The binder covers a patch of helices and loops on the calponin-homology domain of Xenopus laevis sperm flagellar protein 1, where nonpolar side chains lie among polar and charged neighbors. Every structure and binding outcome described here is computed, not measured.

Target sequence: EETMQELYTWVDTIPLSRPKRNIARDFSDGVLTAELVKFYFPKLVEMHNYVPANSTTQKLSNWTILNRKVLSKLSFSVPDDVIRKIVQCSPGVVELVLNTLRQKIEEKQ

Starting nanobody: QLQLVESGGGLVQAGGSMRLSCAASRNVSDMLMGWHRQAPGKQRELVAKIFSGFTLYADSVKGRFTISRDNTKNTVYLQMNSLKVEDTAVYYCAATDLDTGDKYWGQGTQVTVSS

Computed backbone of the complex, before any changes:
């Protein structure tokens, strides 16, 4: 989607451990989101809390910990229904969260 | 099986405001809702989308347009402020089923911004 190019350009400026083409799948476990925040605020994020995952249970755990330990310090959280859609790789959902994350990062800087 | 009907379009002076509505034929609280537009001779482009309170806007409309929804009325809105001639287009309501990926479109409503 053309509107997503700004978001994708922003994500591409950040050195992530997984260079992926499918943003919904690649961000579904929460680990890359944690890496994004660590890039801007290294002291807010302890990466050992986030385990790369293929299982639904571990993906949900990563997002729950991310909400509690990281996103709350950026003044937002992701509701459980949204997390479930992210973990399921639903099209277009994680991009909305990443867009909000970008805004919250800019506000904190 | 899902019908989307837009309303609220028309003629408006540059600098003015207009509110579009999109009525859904059934509950759409679990769907990704959005507005797209198509100007003459151009491809359809995303204007805004919303799911569970999270929003995303095209750069050309940021700060001027606001998407919102009322799930009790199965309705999605687009508040358009500080309208420009460049905003002239047919505006379409869209819904995406987040489980299947299926996309549904309304028939569109014309917005014309005169200088």
């Amino acid at each position: 989607e053309e509107t997503m190019q700004e978001l994708y350009t922003w994500v591409d400026t950040i050195p992530l451990s997984r260079p992926k083409r499918n943003i919904a799948r690649d961000f579904s476990d929460g680990v890359l989101t944690a890496e994004l925040v660590k890039f801007y605020f290294p002291k807010l994020v302890e990466m050992h809390n986030y385990v790369p995952a293929n299982s639904t249970t571990q993906k949900l755990s990563n997002w729950t910990i991310l909400n509690r330990k990281v996103l709350s310090k950026l003044s937002f959280s992701v509701p459980d229904d949204v997390i479930r859609k992210i973990v399921q790789c639903s099209p277009g959902v994680v991009e909305l969260v990443l867009n909000t994350l970008r805004q919250k990062i800019e506000e904190k800087q | 099986q899902l019908q989307l009907v837009e309303s609220g379009g028309g003629l408006v002076q540059a600098g003015g405001s207009m509110r579009l509505s999109c009525a859904a034929s059934r509950n759409v609280s679990d769907m990704l809702m959005g507005w797209h537009r198509q100007a003459p001779g151009k491809q359809r482009e995303l204007v805004a989308k919303i799911f569970s309170g999270f929003t995303l806007y095209a750069d050309s409309v940021k700060g001027r347009f606001t998407i919102s929804r009322d799930n009790t009325k199965n309705t999605v809105y687009l508040q358009m402020n500080s309208l420009k001639v460049e905003d002239t287009a047919v505006y379409y309501c869209a819904a995406t089923d987040l489980d299947t990926g299926d996309k549904y479109w309304g028939q569109g409503t014309q917005v014309t911004v005169s200088s």

Residues are numbered sequentially along each chain, without an antibody scheme. In the binder's CDR2 loop, Phe54 rests against target Phe76, Pro79, Val82, Leu96, Val97 and Thr100, while Phe51 meets target Val82, Lys85 and Val93. From CDR3, Leu98 touches target Lys85, Ser90 and Val93, and Asp99 forms a salt bridge with that lysine. Each variant makes replacements in the working design, the best binder so far.

The first variant combines p.Phe51Arg and p.Phe54Gln, and predicted binding is greatly reduced. Both rings originally cover largely nonpolar surface around target Val82, which charged or polar groups probably suit less well. The variant cannot be placed reliably, so its contacts are unknown.

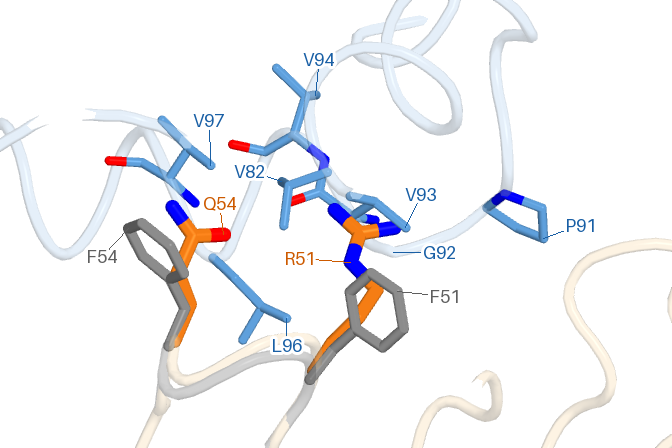
Replacements p.Phe51Arg and p.Phe54Gln are laid onto the earlier pose, with old side chains gray, new ones orange, and target residues including Val82, Val93 and Leu96 blue. Here and below, any dashes link polar atoms that lie close in one sampled model; a bond that most other predictions lack is treated as absent in the text.

With p.Leu56Ser and p.Leu98Asp, predicted affinity is much lower. The leucine touching target Asn99 and the one beside target Lys85 and Val93 both become polar, and no dependable pose emerges. Aspartate could in principle pair with lysine, but the lost nonpolar packing may matter more.

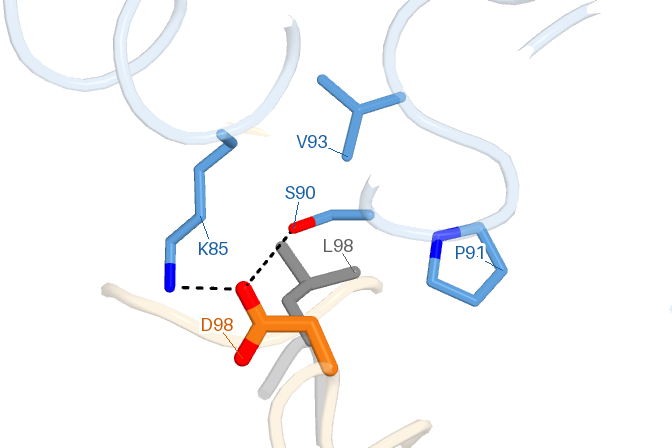
Replacement p.Leu98Asp is shown with target Lys85, Ser90 and Val93.

Introducing p.Gly53Ile and p.Leu56Phe improves predicted binding. Ile53 reaches target Pro79, where glycine has no steady contact, and Phe56 retains target Asn99 while adding Met4. Binder Phe54 also picks up target Val78. The larger side chains plausibly bury more nonpolar surface, and this variant becomes the working design.

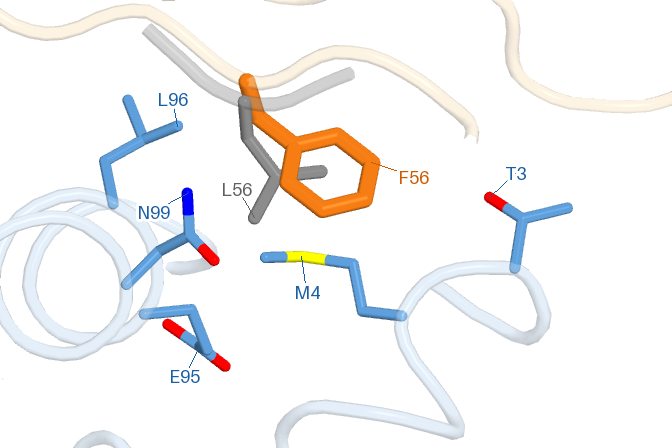
Replacement p.Leu56Phe is shown with target Met4, Leu96 and Asn99.

The pair p.Ile53Leu and p.Phe56Leu is computed to be unfavorable. Leu53 still touches target Pro79, whereas Leu56 keeps target Asn99 but trades Met4 for Leu96. Both positions remain hydrophobic, which suggests that size and shape matter too.

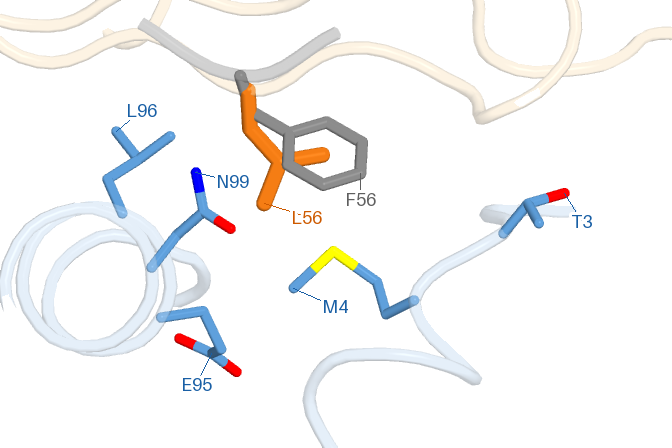
Target Met4, Leu96 and Asn99 appear beside p.Phe56Leu.

Together, p.Lys49Trp and p.Ser52Tyr are predicted to destabilize the complex severely. Lys49 lies against target Leu96, and Ser52 only grazes target Pro79, Asp81 and Val82. A light contact need not mean spare room, and the rings may crowd the interface, although no trustworthy model is available to show it.

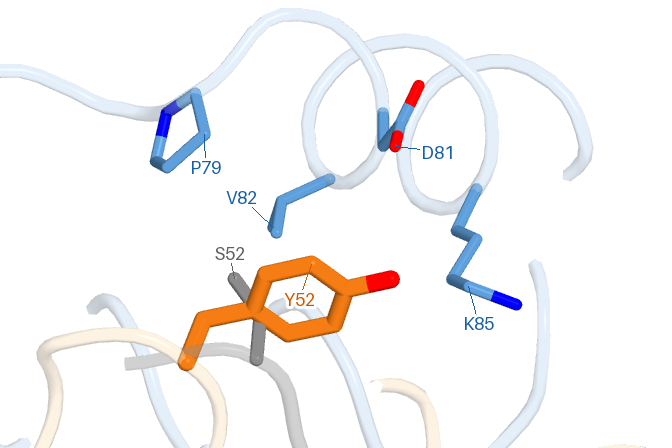
Replacement p.Ser52Tyr is drawn with target Pro79, Asp81 and Val82.

After p.Phe51Tyr and p.Asp99Tyr, predicted binding is essentially unchanged. Tyr51 preserves the phenylalanine's packing, and Tyr99 offers target Lys85 a hydrogen bond in place of the salt bridge. Binder Asp30 now pairs with that lysine, perhaps compensating, while binder Leu32 reaches target Leu96 and binder Thr55 gains a backbone hydrogen bond to target Asn99. Neither replacement is kept.

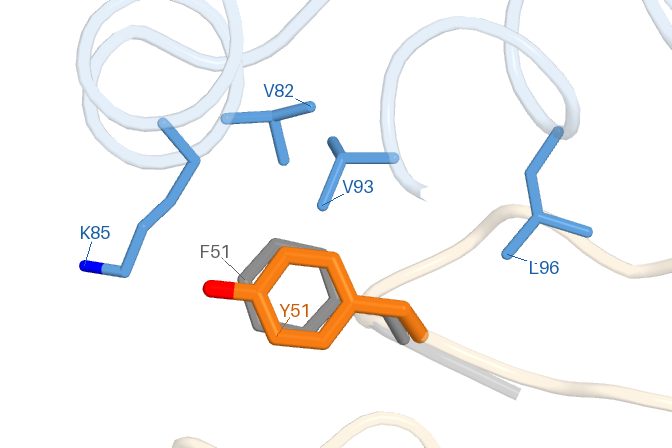
Target Val82, Lys85 and Val93 appear beside p.Phe51Tyr.

The variant carrying p.Phe54Ile and p.Leu98Gln has far lower predicted affinity. Of the ring's broad footprint, Ile54 retains only target Pro79 and Leu96. Gln98 loses target Val93 and the backbone hydrogen bond to Ser90. A new hydrogen bond from binder Ser52 to target Asp81 apparently cannot offset thinner packing in both loops.

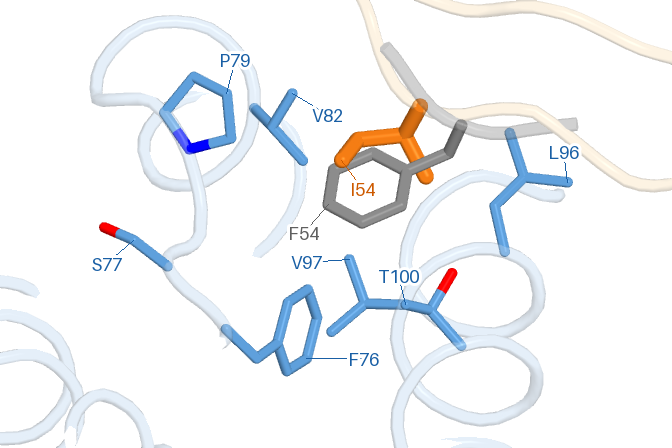
Replacement p.Phe54Ile is shown with target Phe76, Pro79, Val82 and Leu96.

Making p.Ser52Gly and p.Ile53Gly leaves predicted binding about the same. Gly52 merely brushes target Val82, Gly53 gives up target Pro79, and binder Thr55 gains a backbone hydrogen bond to target Asn99. This tolerance hints that Ile53 contributes little, though flexibility could mask a loss. The working design retains Ser52 and Ile53.

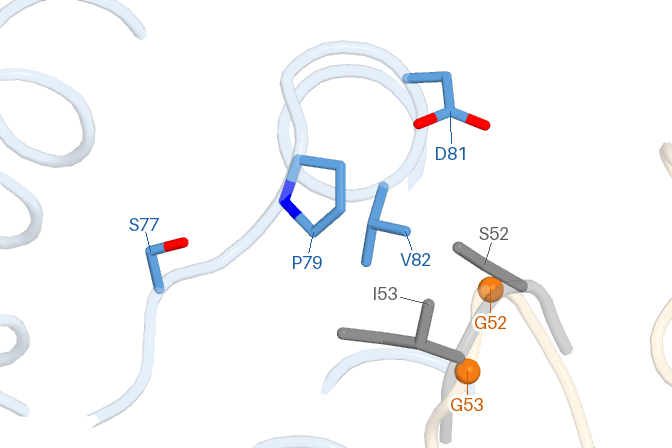
Replacements p.Ser52Gly and p.Ile53Gly are drawn with target Pro79, Asp81 and Val82.

Combining p.Phe56Asp with p.Leu98Tyr is predicted to diminish binding sharply. Asp56 hydrogen-bonds to target Asn99 but abandons Met4. Tyr98 leaves target Lys85 and Ser90 for Pro91, Gly92, Val93 and Leu96. Meanwhile, binder Leu32 loses target Gly92 and binder Phe51 gains target Leu96. The new contacts seem a poor exchange for the ring at 56 and the backbone bond at 98.

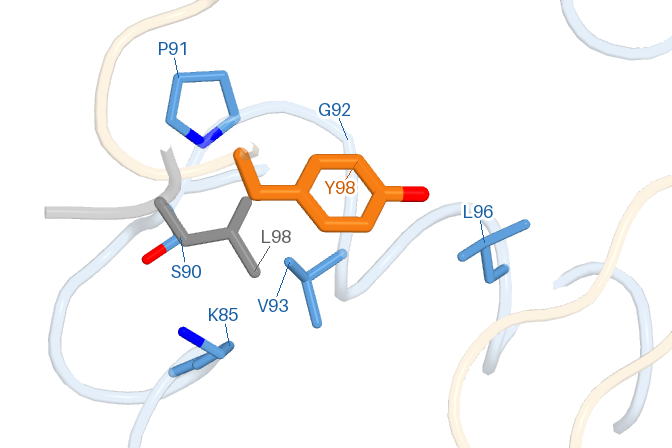
Target Lys85, Ser90, Pro91, Gly92, Val93 and Leu96 appear with p.Leu98Tyr.

For p.Phe56Leu with p.Leu98Ala, predicted affinity is lower. Leu56 again swaps target Met4 for Leu96. Ala98 keeps target Lys85 and the backbone bond to Ser90 but no longer reaches Val93. Both side chains shrink, so less buried surface is a likely cause.

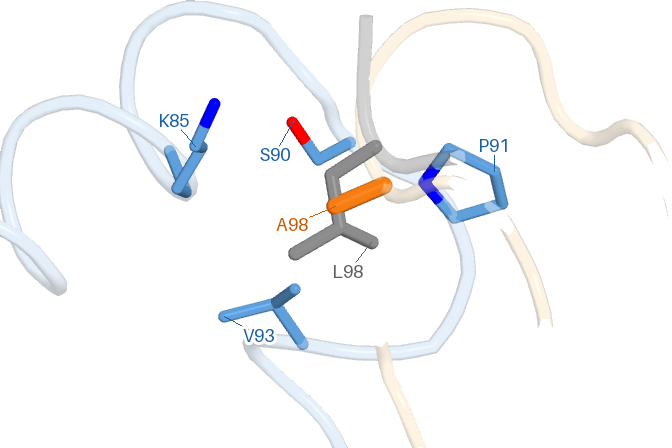
Replacement p.Leu98Ala is shown with target Lys85, Ser90 and Val93.

Replacements p.Ser52Arg and p.Asp99Ala are computed to be strongly unfavorable. Alanine cannot maintain the salt bridge to target Lys85, and arginine may be too bulky for the serine's place, despite the nearby negative charge of target Asp81. Without a credible pose, both explanations remain tentative.

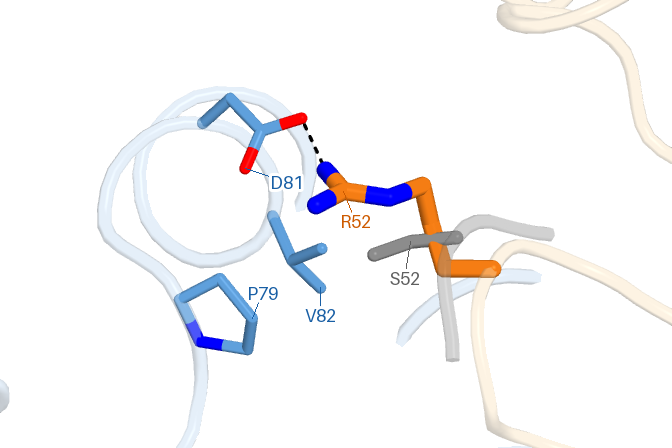
Target Pro79, Asp81 and Val82 appear beside p.Ser52Arg.

The pairing of p.Phe56Trp and p.Leu98Thr is predicted to boost binding. Trp56 covers target Met4 and Asn99 with a larger ring system. Thr98 keeps the packing against target Lys85 and Val93 and the backbone bond to Ser90, and adds a hydrogen bond to Lys85. Bearing both a methyl and a hydroxyl, threonine seems suited to this mixed surface. Binder Thr55 also gains a backbone bond to target Asn99. Both replacements enter the working design.

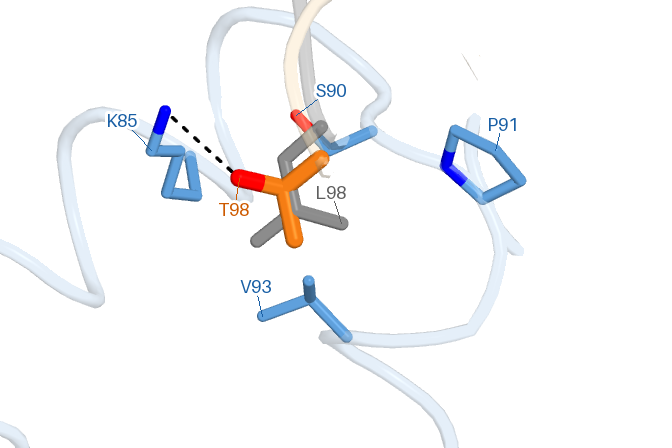
Replacement p.Leu98Thr is drawn with target Lys85, Ser90 and Val93.

With p.Phe54Leu and p.Asp99Leu, predicted binding falls steeply. The variant removes both the ring lying between target Phe76 and Leu96 and the charge paired with target Lys85. Its placement is too uncertain to reveal what either leucine does.

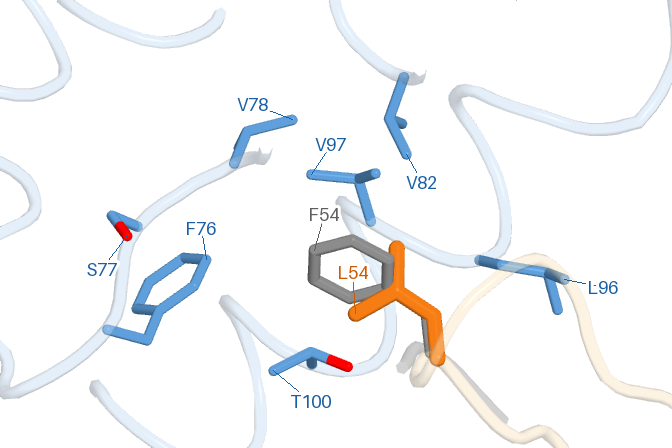
Replacement p.Phe54Leu is laid onto the earlier pose beside target Phe76, Val82 and Leu96.

Next, p.Phe51Tyr and p.Thr98Leu reduce predicted binding. Tyr51 has the same packing partners as phenylalanine, while Leu98 packs but lacks the hydrogen bond to target Lys85. Since Tyr51 is tolerated in an earlier pairing, the missing threonine is the likelier cause.

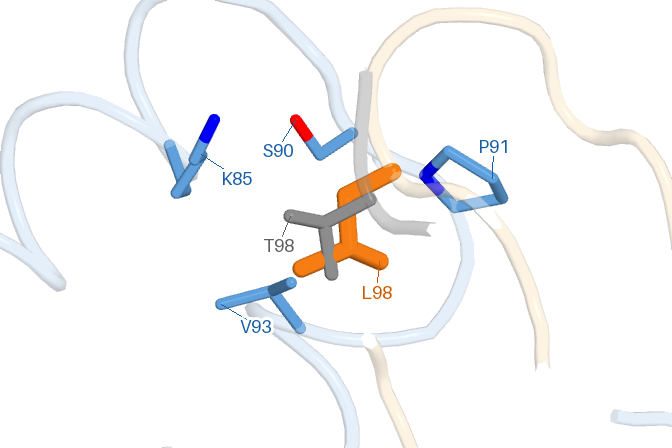
Target Lys85, Ser90 and Val93 appear beside p.Thr98Leu.

Replacements p.Phe54Ile and p.Tyr57Glu are predicted to stabilize the complex. Ile54 covers less than the ring, touching target Pro79, Val82 and Leu96, but Glu57 makes a backbone hydrogen bond to target Gln103, where tyrosine has no steady partner. Binder Ser52 bonds to target Asp81, and the backbone bond of binder Thr55 moves from target Asn99 to Thr100. Binder Leu46 gains target Thr3, Trp56 loses target Met4, and Asp59 escapes the like charge of target Glu6.

These scattered changes suggest that the binder settles into a shifted position. The contrast with Ile54 alongside Gln98 shows why a replacement must be judged in context. Both Ile54 and Glu57 are carried forward.

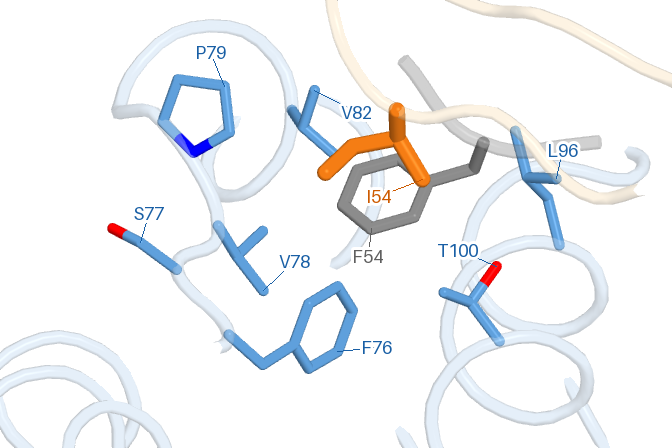
Replacement p.Phe54Ile is drawn with target Pro79, Val82, Leu96 and Thr100.

Adding p.Ser52Asn and p.Gly101Arg gives much lower predicted affinity. Asn52 keeps the bond to target Asp81 and presses against Pro79 and Val82, while Arg101 packs against target Pro91, which glycine only skims. Packing also grows elsewhere, yet the backbone bonds to target Thr100 and Gln103 disappear. The added bulk may push CDR2 out of alignment.

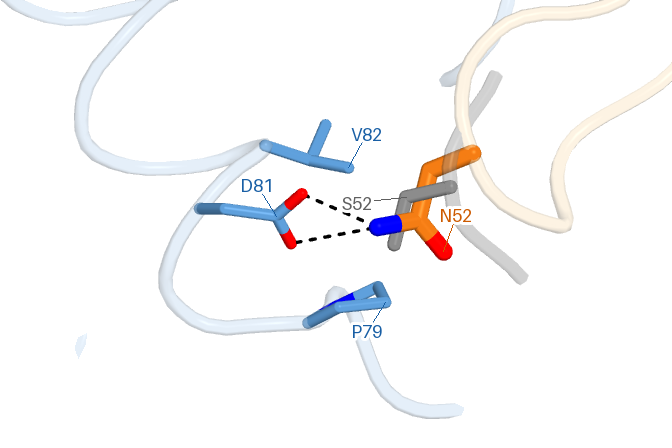
Target Pro79, Asp81 and Val82 appear with p.Ser52Asn.

The combination of p.Ile54Phe and p.Thr98Leu is computed to be highly unfavorable. Phe54 recovers its broad footprint, but Leu98 hydrogen-bonds to neither target Lys85 nor Ser90. The bond to target Asp81 vanishes, and binder Thr55 returns from target Thr100 to Asn99. Binder Asp59 again approaches target Glu6, which also pairs with binder Lys62. Here the hydrogen-bond network appears to be worth more than the ring's packing.

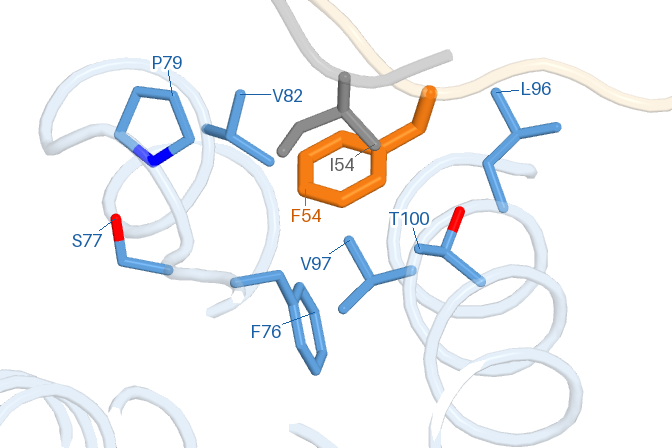
Replacement p.Ile54Phe is shown with target Phe76, Pro79, Leu96 and Val97.

On introducing p.Phe51Glu and p.Ile54Tyr, predicted binding is greatly reduced. No reliable pose results, but the earlier arrangement would put a carboxylate against target Val82 and Val93 and a larger, hydroxyl-bearing ring near target Leu96. Stripping water from such groups is probably costly.

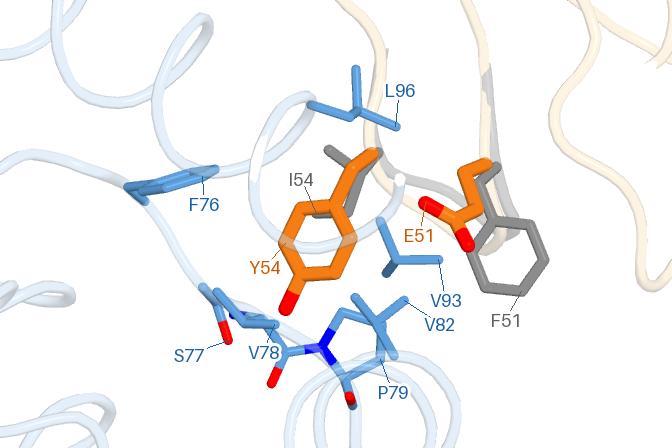
Replacements p.Phe51Glu and p.Ile54Tyr are laid onto the earlier pose beside target Pro79, Val82, Val93 and Leu96.

Replacements p.Ile50Pro and p.Gly101Lys are predicted to diminish binding severely. The original residues make only glancing contact with target Leu96 and Pro91, respectively, and the variant cannot be positioned with confidence, so contacts do not explain the result. Introducing proline or removing glycine may distort the loops.

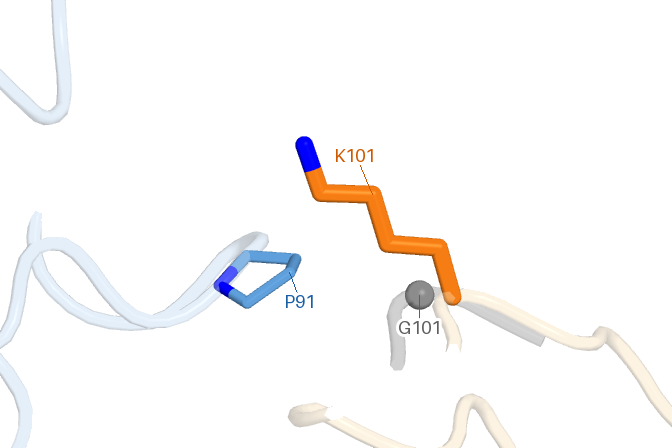
Replacement p.Gly101Lys is laid onto the earlier pose beside target Pro91.

The best design overall carries p.Gly53Ile, p.Phe54Ile, p.Leu56Trp, p.Tyr57Glu and p.Leu98Thr. Its interface is modelled with confidence, and its predicted binding is greatly improved over the start.

Final sequence: QLQLVESGGGLVQAGGSMRLSCAASRNVSDMLMGWHRQAPGKQRELVAKIFSIITWEADSVKGRFTISRDNTKNTVYLQMNSLKVEDTAVYYCAATDTDTGDKYWGQGTQVTVSS

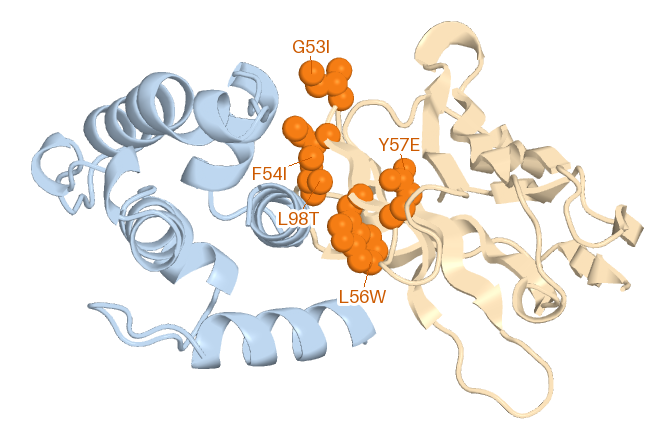
The whole final complex shows the target in pale blue, the binder in pale orange and the side chains that differ from the start as orange spheres.

Against this target, the predictions favor a nonpolar center bordered by hydrogen bonds, although paired replacements leave individual contributions uncertain. The center takes an aromatic ring at binder position 51, over target Val82 and Val93, and a hydrophobic residue at 54, with isoleucine favored in the company of Glu57 and Thr98. A large aromatic suits position 56 beside target Asn99, whereas position 53 seems less demanding. At the border, the favored binder has a small residue at 52 near target Asp81, backbone bonds from 55 and 57 to target Thr100 and Gln103, threonine at 98 for target Lys85 and Ser90, and a side chain at 99 able to bond with that lysine.

The predictions argue against charge at 51, bulk at 52, small polar residues at 56, purely nonpolar residues at 99, long basic side chains at 101 and proline at 50. They also disfavor extra packing that comes at the expense of the surrounding hydrogen bonds.